User: The target is a bromodomain-containing protein from Candida tenuis, possibly just one domain of it.

Its sequence is: MSPAVGSNKRFQTIAINLINNIQSHRFSSLFLQPVSKREVPDYYEIIHEPKDLKSIMKAVKGKSDESYNSLQQLERDVMLMFANCIMFNHSDKDLVNLARTMRDDAVNTFKLFKEAEM

The starting design, a 72-residue minibinder, is: MSEREKLKEFTKKFYKILEEFENDDNEEKARKKFQELIDEMSRVGPNGQALAEVLREELEDFLDRRDEERRR

Structure prediction before any mutation:
């Protein structure tokens, strides 16, 4: 079976670099892996579409059932990741501010990568 | 209804509105439904008002990014 078309590998390379940049953010630790159901049992009763950077990277690399075909699809999941954190932790103003700061930086990262592709 | 159960109800509605928006790409309808959800949250007391305030900003930013992509 032939490997993927070159445009698919180019998107994958761009997406990997973009997610690596987001993962290097100083506030990224909360988002690096799925929230533990054992440690936070109510989380999955409240957050119906969980997202984390580890699972997103697996999908970018084609190593999960989910996949991305565009930066828009990838950005949607990254933004939902931040929205989930803000909804779940809405009473913790410091944590909400941290998530918003990281989200704003990620928005700028997506804008830069989209402009480079135009 | 407890605060935890209200949060479950509000997040369920949030995900439904997002799914509908992604299916029909109707920004105006999505904004109206999100505003109705925010108004409902604002009536639940101080904690509901706090959630409504932070969620409003996130939702507007999310939708505005979509709108900027369609300009030009």
């Amino acid at each position: 079976m032939s490997p993927a078309v070159g445009s698919n590998k180019r998107f994958q390379t761009i997406a990997i670099n973009l997610i690596n940049n987001i993962q290097s953010h100083r506030f990224s630790s909360l988002f690096l892996q799925p929230v533990s159901k054992r440690e936070v049992p109510d989380y999955y009763e409240i957050i119906h579409e969980p997202k984390d950077l580890k699972s997103i990277m697996k999908a970018v690399k084609g190593k999960s059932d989910e996949s991305y075909n565009s930066l828009q699809q990838l950005e949607r999941d990254v933004m939902l990741m931040f929205a989930n954190c803000i909804m779940f932790n809405h009473s913790d103003k410091d944590l909400v501010n941290l998530a918003r700061t990281m989200r704003d930086d990620a928005v700028n990262t997506f804008k830069l990568f989209k402009e480079a592709e135009m | 209804m407890s605060e935890r159960e209200k949060l479950k109800e509000f997040t369920k509605k949030f995900y439904k509105i997002l799914e509908e928006f992604e299916n029909d790409d109707n920004e105006e309808k999505a904004r109206k439904k999100f505003q109705e959800l925010i108004d409902e949250m604002s009536r639940v007391g101080p904690n509901g008002q706090a959630l409504a305030e932070v969620l409003r900003e996130e939702l507007e930013d999310f939708l505005d990014r979509r709108d900027e992509e369609r300009r030009r």

What is the site like?

Expert: It is mostly helical. The target's Ile46, Met79, Ile86 and Met87 offer nonpolar surface, bordered by charged residues such as Glu75, Arg76, Arg100 and Arg103. The binder lays helices 1 and 3 across it. All structures and binding changes here come from computational prediction, not measurement.

User: The binder's Thr11, in helix 1, touches the target's Ile46 and Met87 and hydrogen-bonds to the Ile46 backbone. Does T11V enhance binding?

Expert: No, it reduces predicted binding. Valine keeps both nonpolar contacts but has no hydroxyl for the hydrogen bond, which probably explains the loss. The starting design remains the running best.

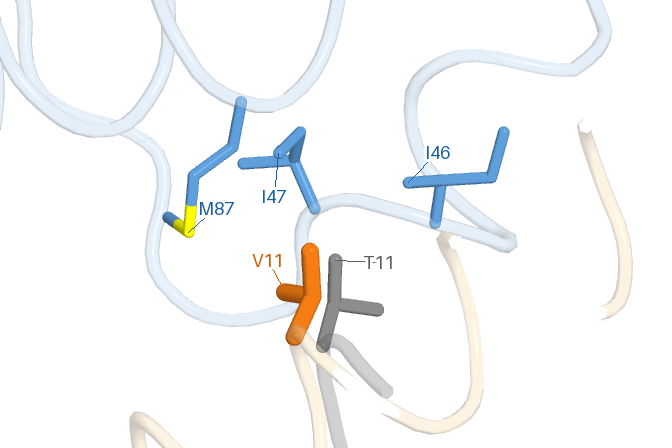
T11V beside Ile46, Ile47 and Met87, with the old side chain gray, the new one orange and target residues blue. In every panel, a dashed line is a polar contact in that particular model; the text counts only contacts that most of the models share.

User: Glu58, in binder helix 3, contacts the target's Ile86 and forms salt bridges with Arg100 and Arg103. Were the binder to carry E58F, how would it fare?

Expert: Likely far better than the running best. The phenylalanine settles against the target's Met79 and Ala83, suggesting that covering this nonpolar patch is worth more than the salt bridges from this position. E58F is carried forward.

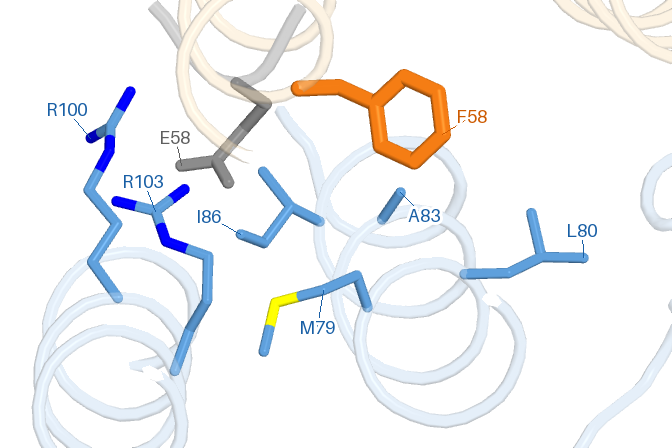
E58F among the target's Met79, Ala83, Ile86, Arg100 and Arg103.

User: Its neighbour Glu57 also pairs with the target's Arg100 and Arg103. Does E57F favour binding or disfavour it?

Expert: The prediction disfavours it. The ring reaches the target's Met79, Arg103 and Val107, but the glutamate's salt bridges go, as does one from binder Asp61 to Arg103. In this design the trade apparently does not pay, so Glu57 stays.

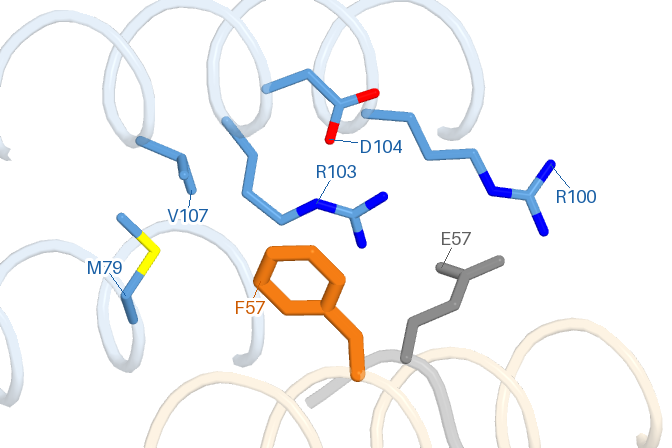
E57F with the target's Met79, Arg100, Arg103 and Val107.

User: Phe21, in binder helix 1, has no steady contact with the target. How does F21L affect the thermodynamic favourability of binding?

Expert: It is predicted to go up. Leucine makes no steady contact either, but elsewhere binder Asn47, Val54 and Arg65 gain contacts with the target's Ser91, Ala83 and Gln72, respectively. The smaller side chain may let the helices settle differently. The running best now carries E58F and F21L.

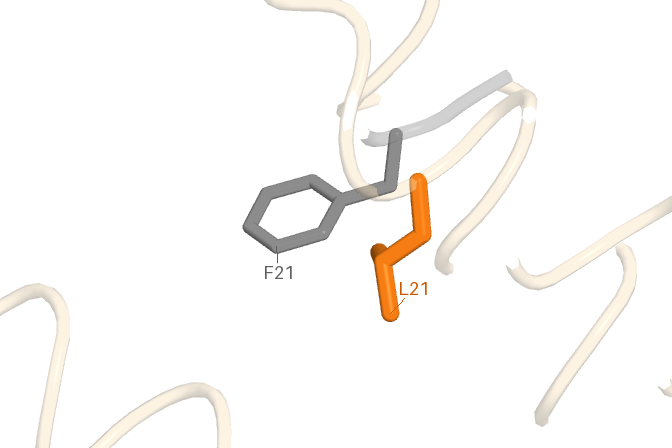
F21L, with no target residue near enough to draw.

User: Gln35, in binder helix 2, also lacks a lasting target contact. Would Q35D hurt how the binder sticks?

Expert: Yes, it's predicted to hurt, and it is dropped. Aspartate gains no partner on the target, so direct contacts don't explain this. Its weaker tendency to form helices may contribute.

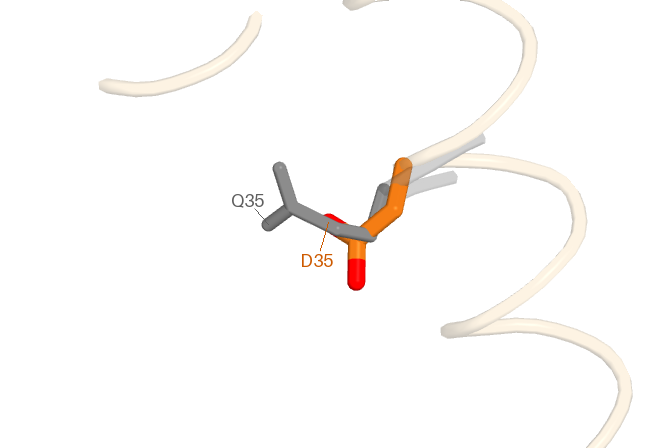
Q35D, with no target residue within drawing range.

User: Glu22, in binder helix 1, forms a salt bridge with the target's Arg76. Is binding diminished in the E22D design?

Expert: Yes, predicted binding is greatly diminished. Aspartate keeps the bridge but lies near the target's Glu49, another negative charge. Repulsion and shorter reach may both make the pairing less comfortable. Glu22 is kept.

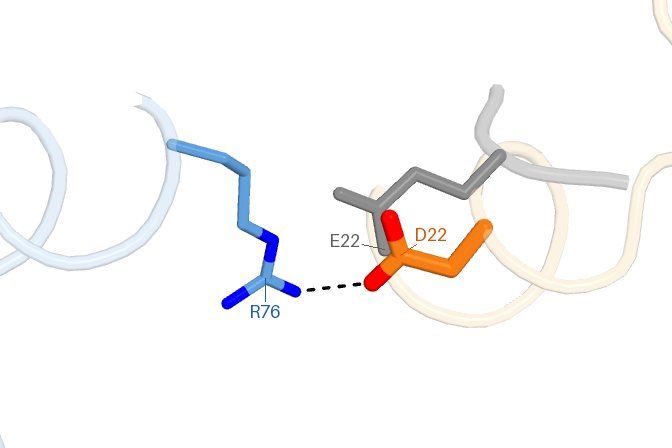
E22D next to the target's Arg76.

User: Back to binder Glu57, which bridges to the target's Arg100 and Arg103. Does E57I enhance binding?

Expert: No, it sharply reduces predicted binding and is set aside. Isoleucine touches only Arg103, so it seems to give up both salt bridges with little packing in return.

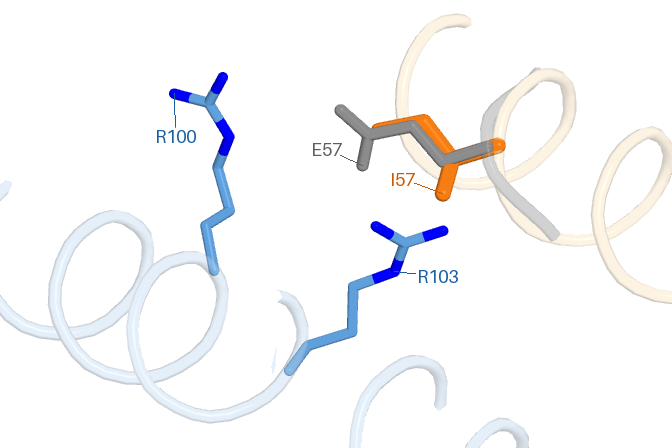
E57I facing the target's Arg100 and Arg103.

User: Binder Thr11 still rests on the target's Ile46 and bonds to its backbone. How would a design with T11W fare?

Expert: Likely far worse than the running best, so Thr11 stays. The prediction finds no reliable placement for this binder, leaving its contacts unknown. Plausibly, tryptophan is too bulky for a spot that suits a small hydrogen-bonding residue.

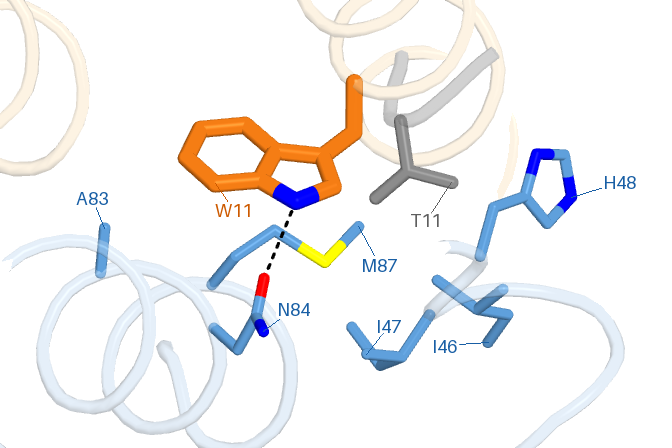
T11W with the target's Ile46, Ile47, His48, Asn84 and Met87.

User: Leu51, in binder helix 3, lies against the target's Met87 and His90. Does L51A favour binding or disfavour it?

Expert: It is computed to disfavour it. Alanine retains His90 but no longer reaches Met87, which suggests that leucine's length helps fill this part of the interface. Leu51 is retained.

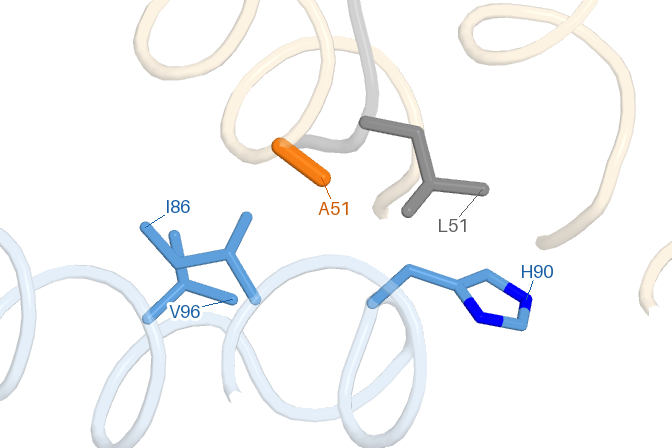
L51A near the target's Ile86, His90 and Val96, with the old binder laid onto the new pose.

User: Phe10, in binder helix 1, also touches the target's Met87. What does F10Y do to the favourability of binding?

Expert: It is predicted to be about unaffected. Tyrosine has no steady target contact, but binder Leu55 picks up Met87, perhaps compensating. The running best keeps Phe10.

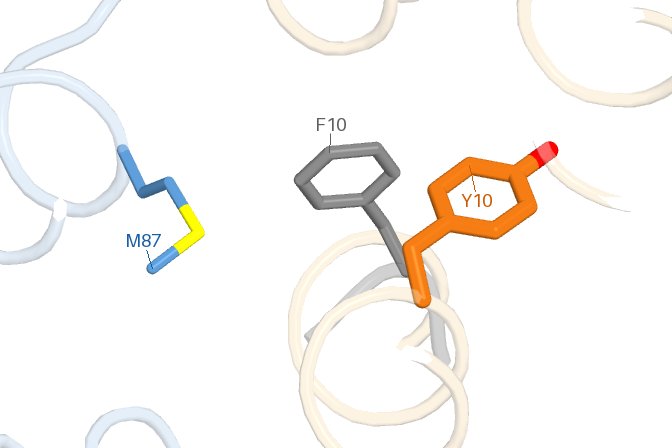
F10Y alongside the target's Met87.

User: Asp61, in binder helix 3, only grazes the target's Met79, Arg103 and Val107. Would D61I hurt binding?

Expert: Yes, it's expected to hurt, so Asp61 remains. Isoleucine sits more fully against all three, yet contacts elsewhere disappear, including a hydrogen bond from binder Glu68 to the target's Gln72. Closer local packing may come at the expense of the wider fit.

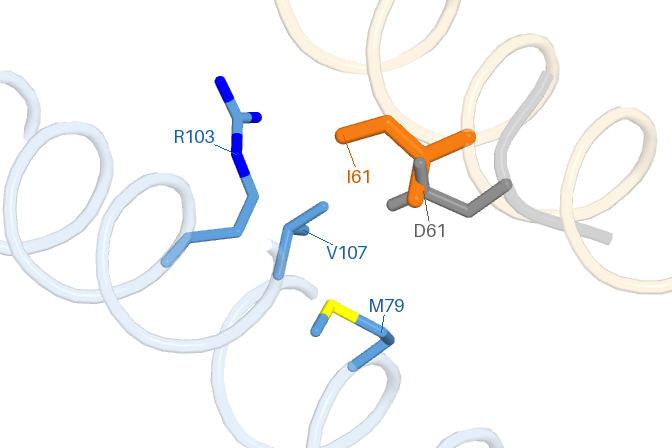
D61I beside the target's Met79, Arg103 and Val107.

User: Phe14, in binder helix 1, nestles against the target's Leu80 and Met87. Is binding diminished with F14Y?

Expert: Yes, modelled binding is much diminished. Tyrosine keeps both contacts and adds the target's Ala83, but it brings a hydroxyl into nonpolar surroundings. Burying that group without a hydrogen-bond partner is a likely cost. The substitution is discarded.

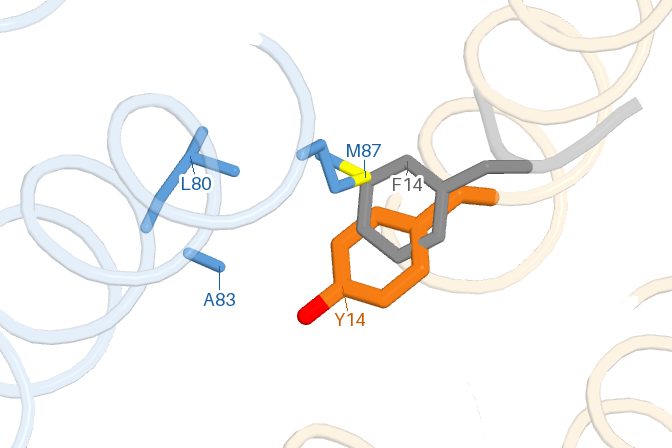
F14Y among the target's Leu80, Ala83 and Met87.

User: Does F14L, replacing that same ring on the target's Leu80 and Met87, enhance binding?

Expert: No, predicted binding falls steeply. Leucine holds Met87 but loses Leu80. Taken with the tyrosine design, this suggests that the position needs both the reach of phenylalanine and its wholly nonpolar ring. Phe14 stays.

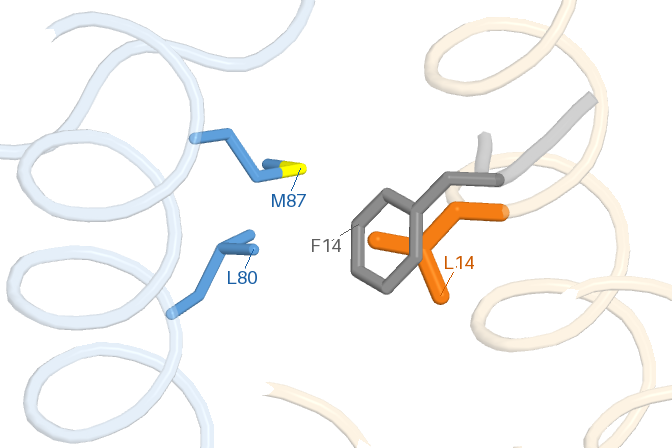
F14L with the target's Leu80 and Met87.

User: Ala50, in binder helix 3, just brushes the target's His90. Were the binder to carry A50S, how would it fare?

Expert: Likely on par with the running best, which is unchanged. Serine only skims the target's Val96, so the position seems too peripheral for a small polar change to matter.

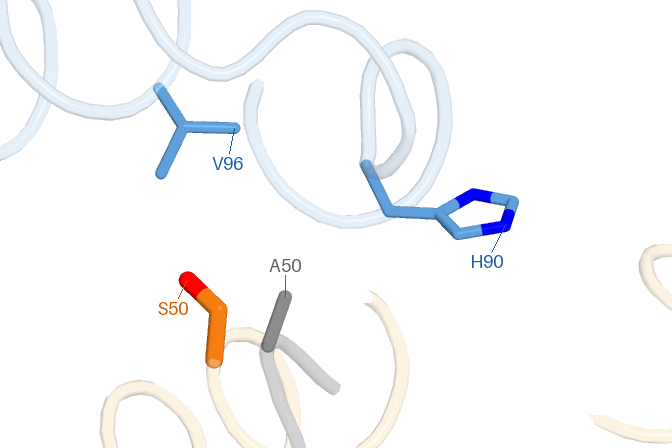
A50S near the target's His90 and Val96.

User: Arg65, in binder helix 3, lies along the target's Gln72, Glu75 and Arg76. Does R65K favour binding or disfavour it?

Expert: The prediction strongly disfavours it. Lysine keeps Gln72 and forms a salt bridge with Glu75, but it loses Arg76 and approaches the like-charged Lys114 of the target. Arginine's broad, flat end probably supplies a fit that positive charge alone cannot. Arg65 is kept.

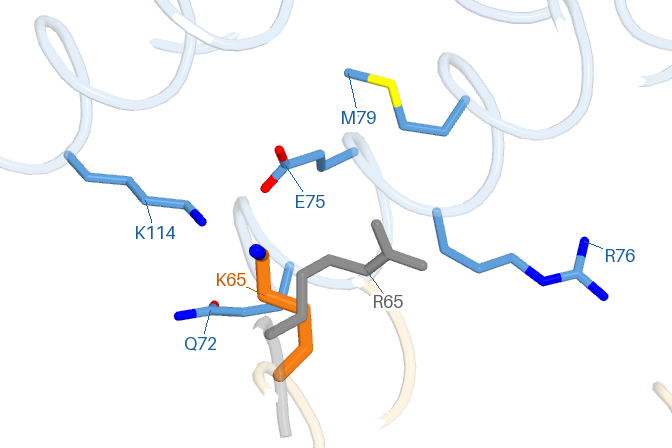
R65K among the target's Gln72, Glu75, Arg76 and Lys114.

User: Glu68, in binder helix 3, hydrogen-bonds to the target's Gln72 and pairs with Lys114, though it sits near Glu75. How is the favourability of binding affected by E68I?

Expert: It is predicted to go down. Isoleucine makes no stable target contact, and losing both polar links apparently outweighs any relief from repulsion by Glu75. Glu68 remains.

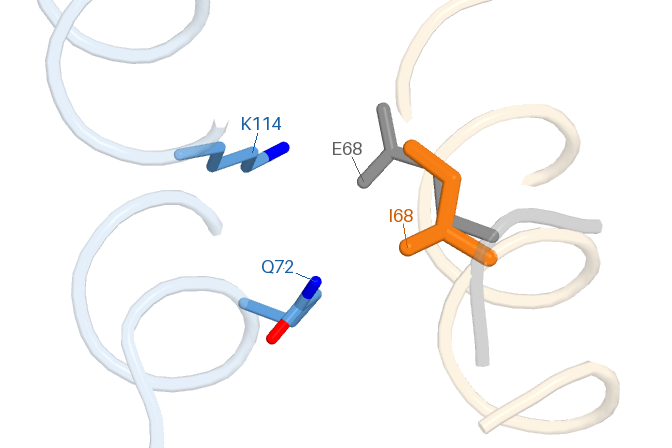
E68I with the target's Gln72 and Lys114.

User: In the running best, binder Glu57 still pairs with the target's Arg100 and Arg103. Would E57F hurt binding in this design?

Expert: No, it is predicted to help, and it is carried forward. The ring lies on the target's Met79, Arg103 and Val107, while binder Glu53 gains a salt bridge to Arg103. Those contacts also appear in the earlier E57F design, which loses ground, so they don't explain the reversal. The two designs differ only by F21L, which may alter how well the binder accommodates the ring.

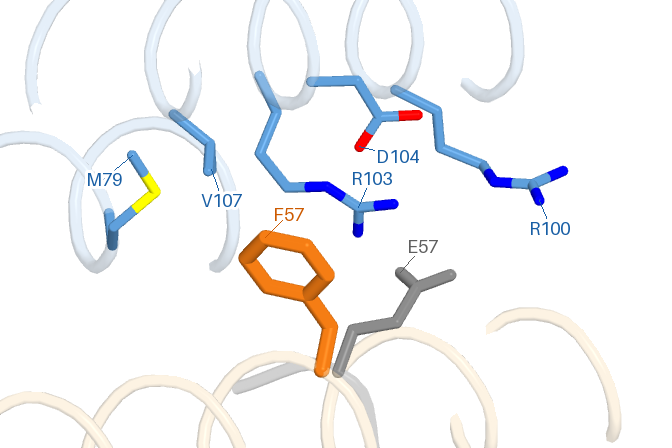
E57F in the Leu21 binder, with the target's Met79, Arg100, Arg103 and Val107.

User: Which design is best overall?

Expert: The one carrying F21L, E57F and E58F. It is predicted to bind far better than the start, and its interface is modelled with confidence.

Its sequence is: MSEREKLKEFTKKFYKILEELENDDNEEKARKKFQELIDEMSRVGPNGQALAEVLRFFLEDFLDRRDEERRR

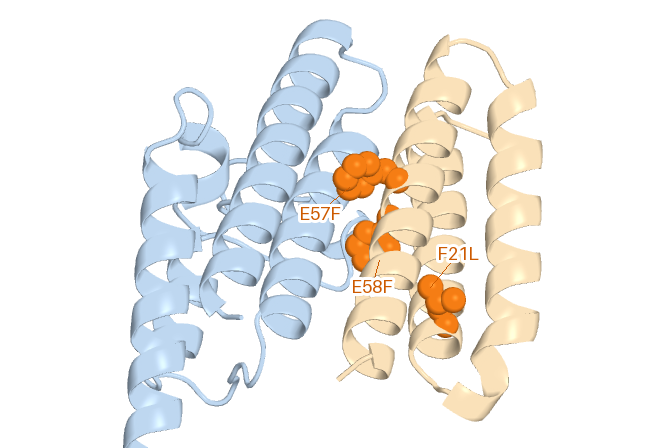
The whole final complex, with the target pale blue, the binder pale orange and the F21L, E57F and E58F side chains as orange spheres.

User: What does this target want from a binder?

Expert: The predictions favour a nonpolar centre with well-placed polar residues around it. Binder Phe14 and Leu51 cover the target's Met87, while Phe58, the largest gain, covers Met79 and Leu80 in the final design. A second ring at binder position 57 extends that cover to the target's Val107, but helps only in the design with leucine at position 21, which itself has no steady target contact.

Around that centre, they favour binder Thr11 for its bond to the target's Ile46 backbone, Glu22 for pairing with Arg76, Arg65 for lying along Gln72, Glu75 and Arg76, and Glu68 for linking Gln72 and Lys114. Binder positions 10 and 50 tolerate an added hydroxyl without benefit.

In the binder, the predictions argue against valine or tryptophan at 11, a hydroxyl or smaller side chain at 14, shortening 22 or 51, aspartate at 35, lysine at 65, and isoleucine at 57, 61 or 68. Neither matching charge nor adding hydrophobicity is enough by itself: the favoured side chains also have the length and shape to fit their part of the target.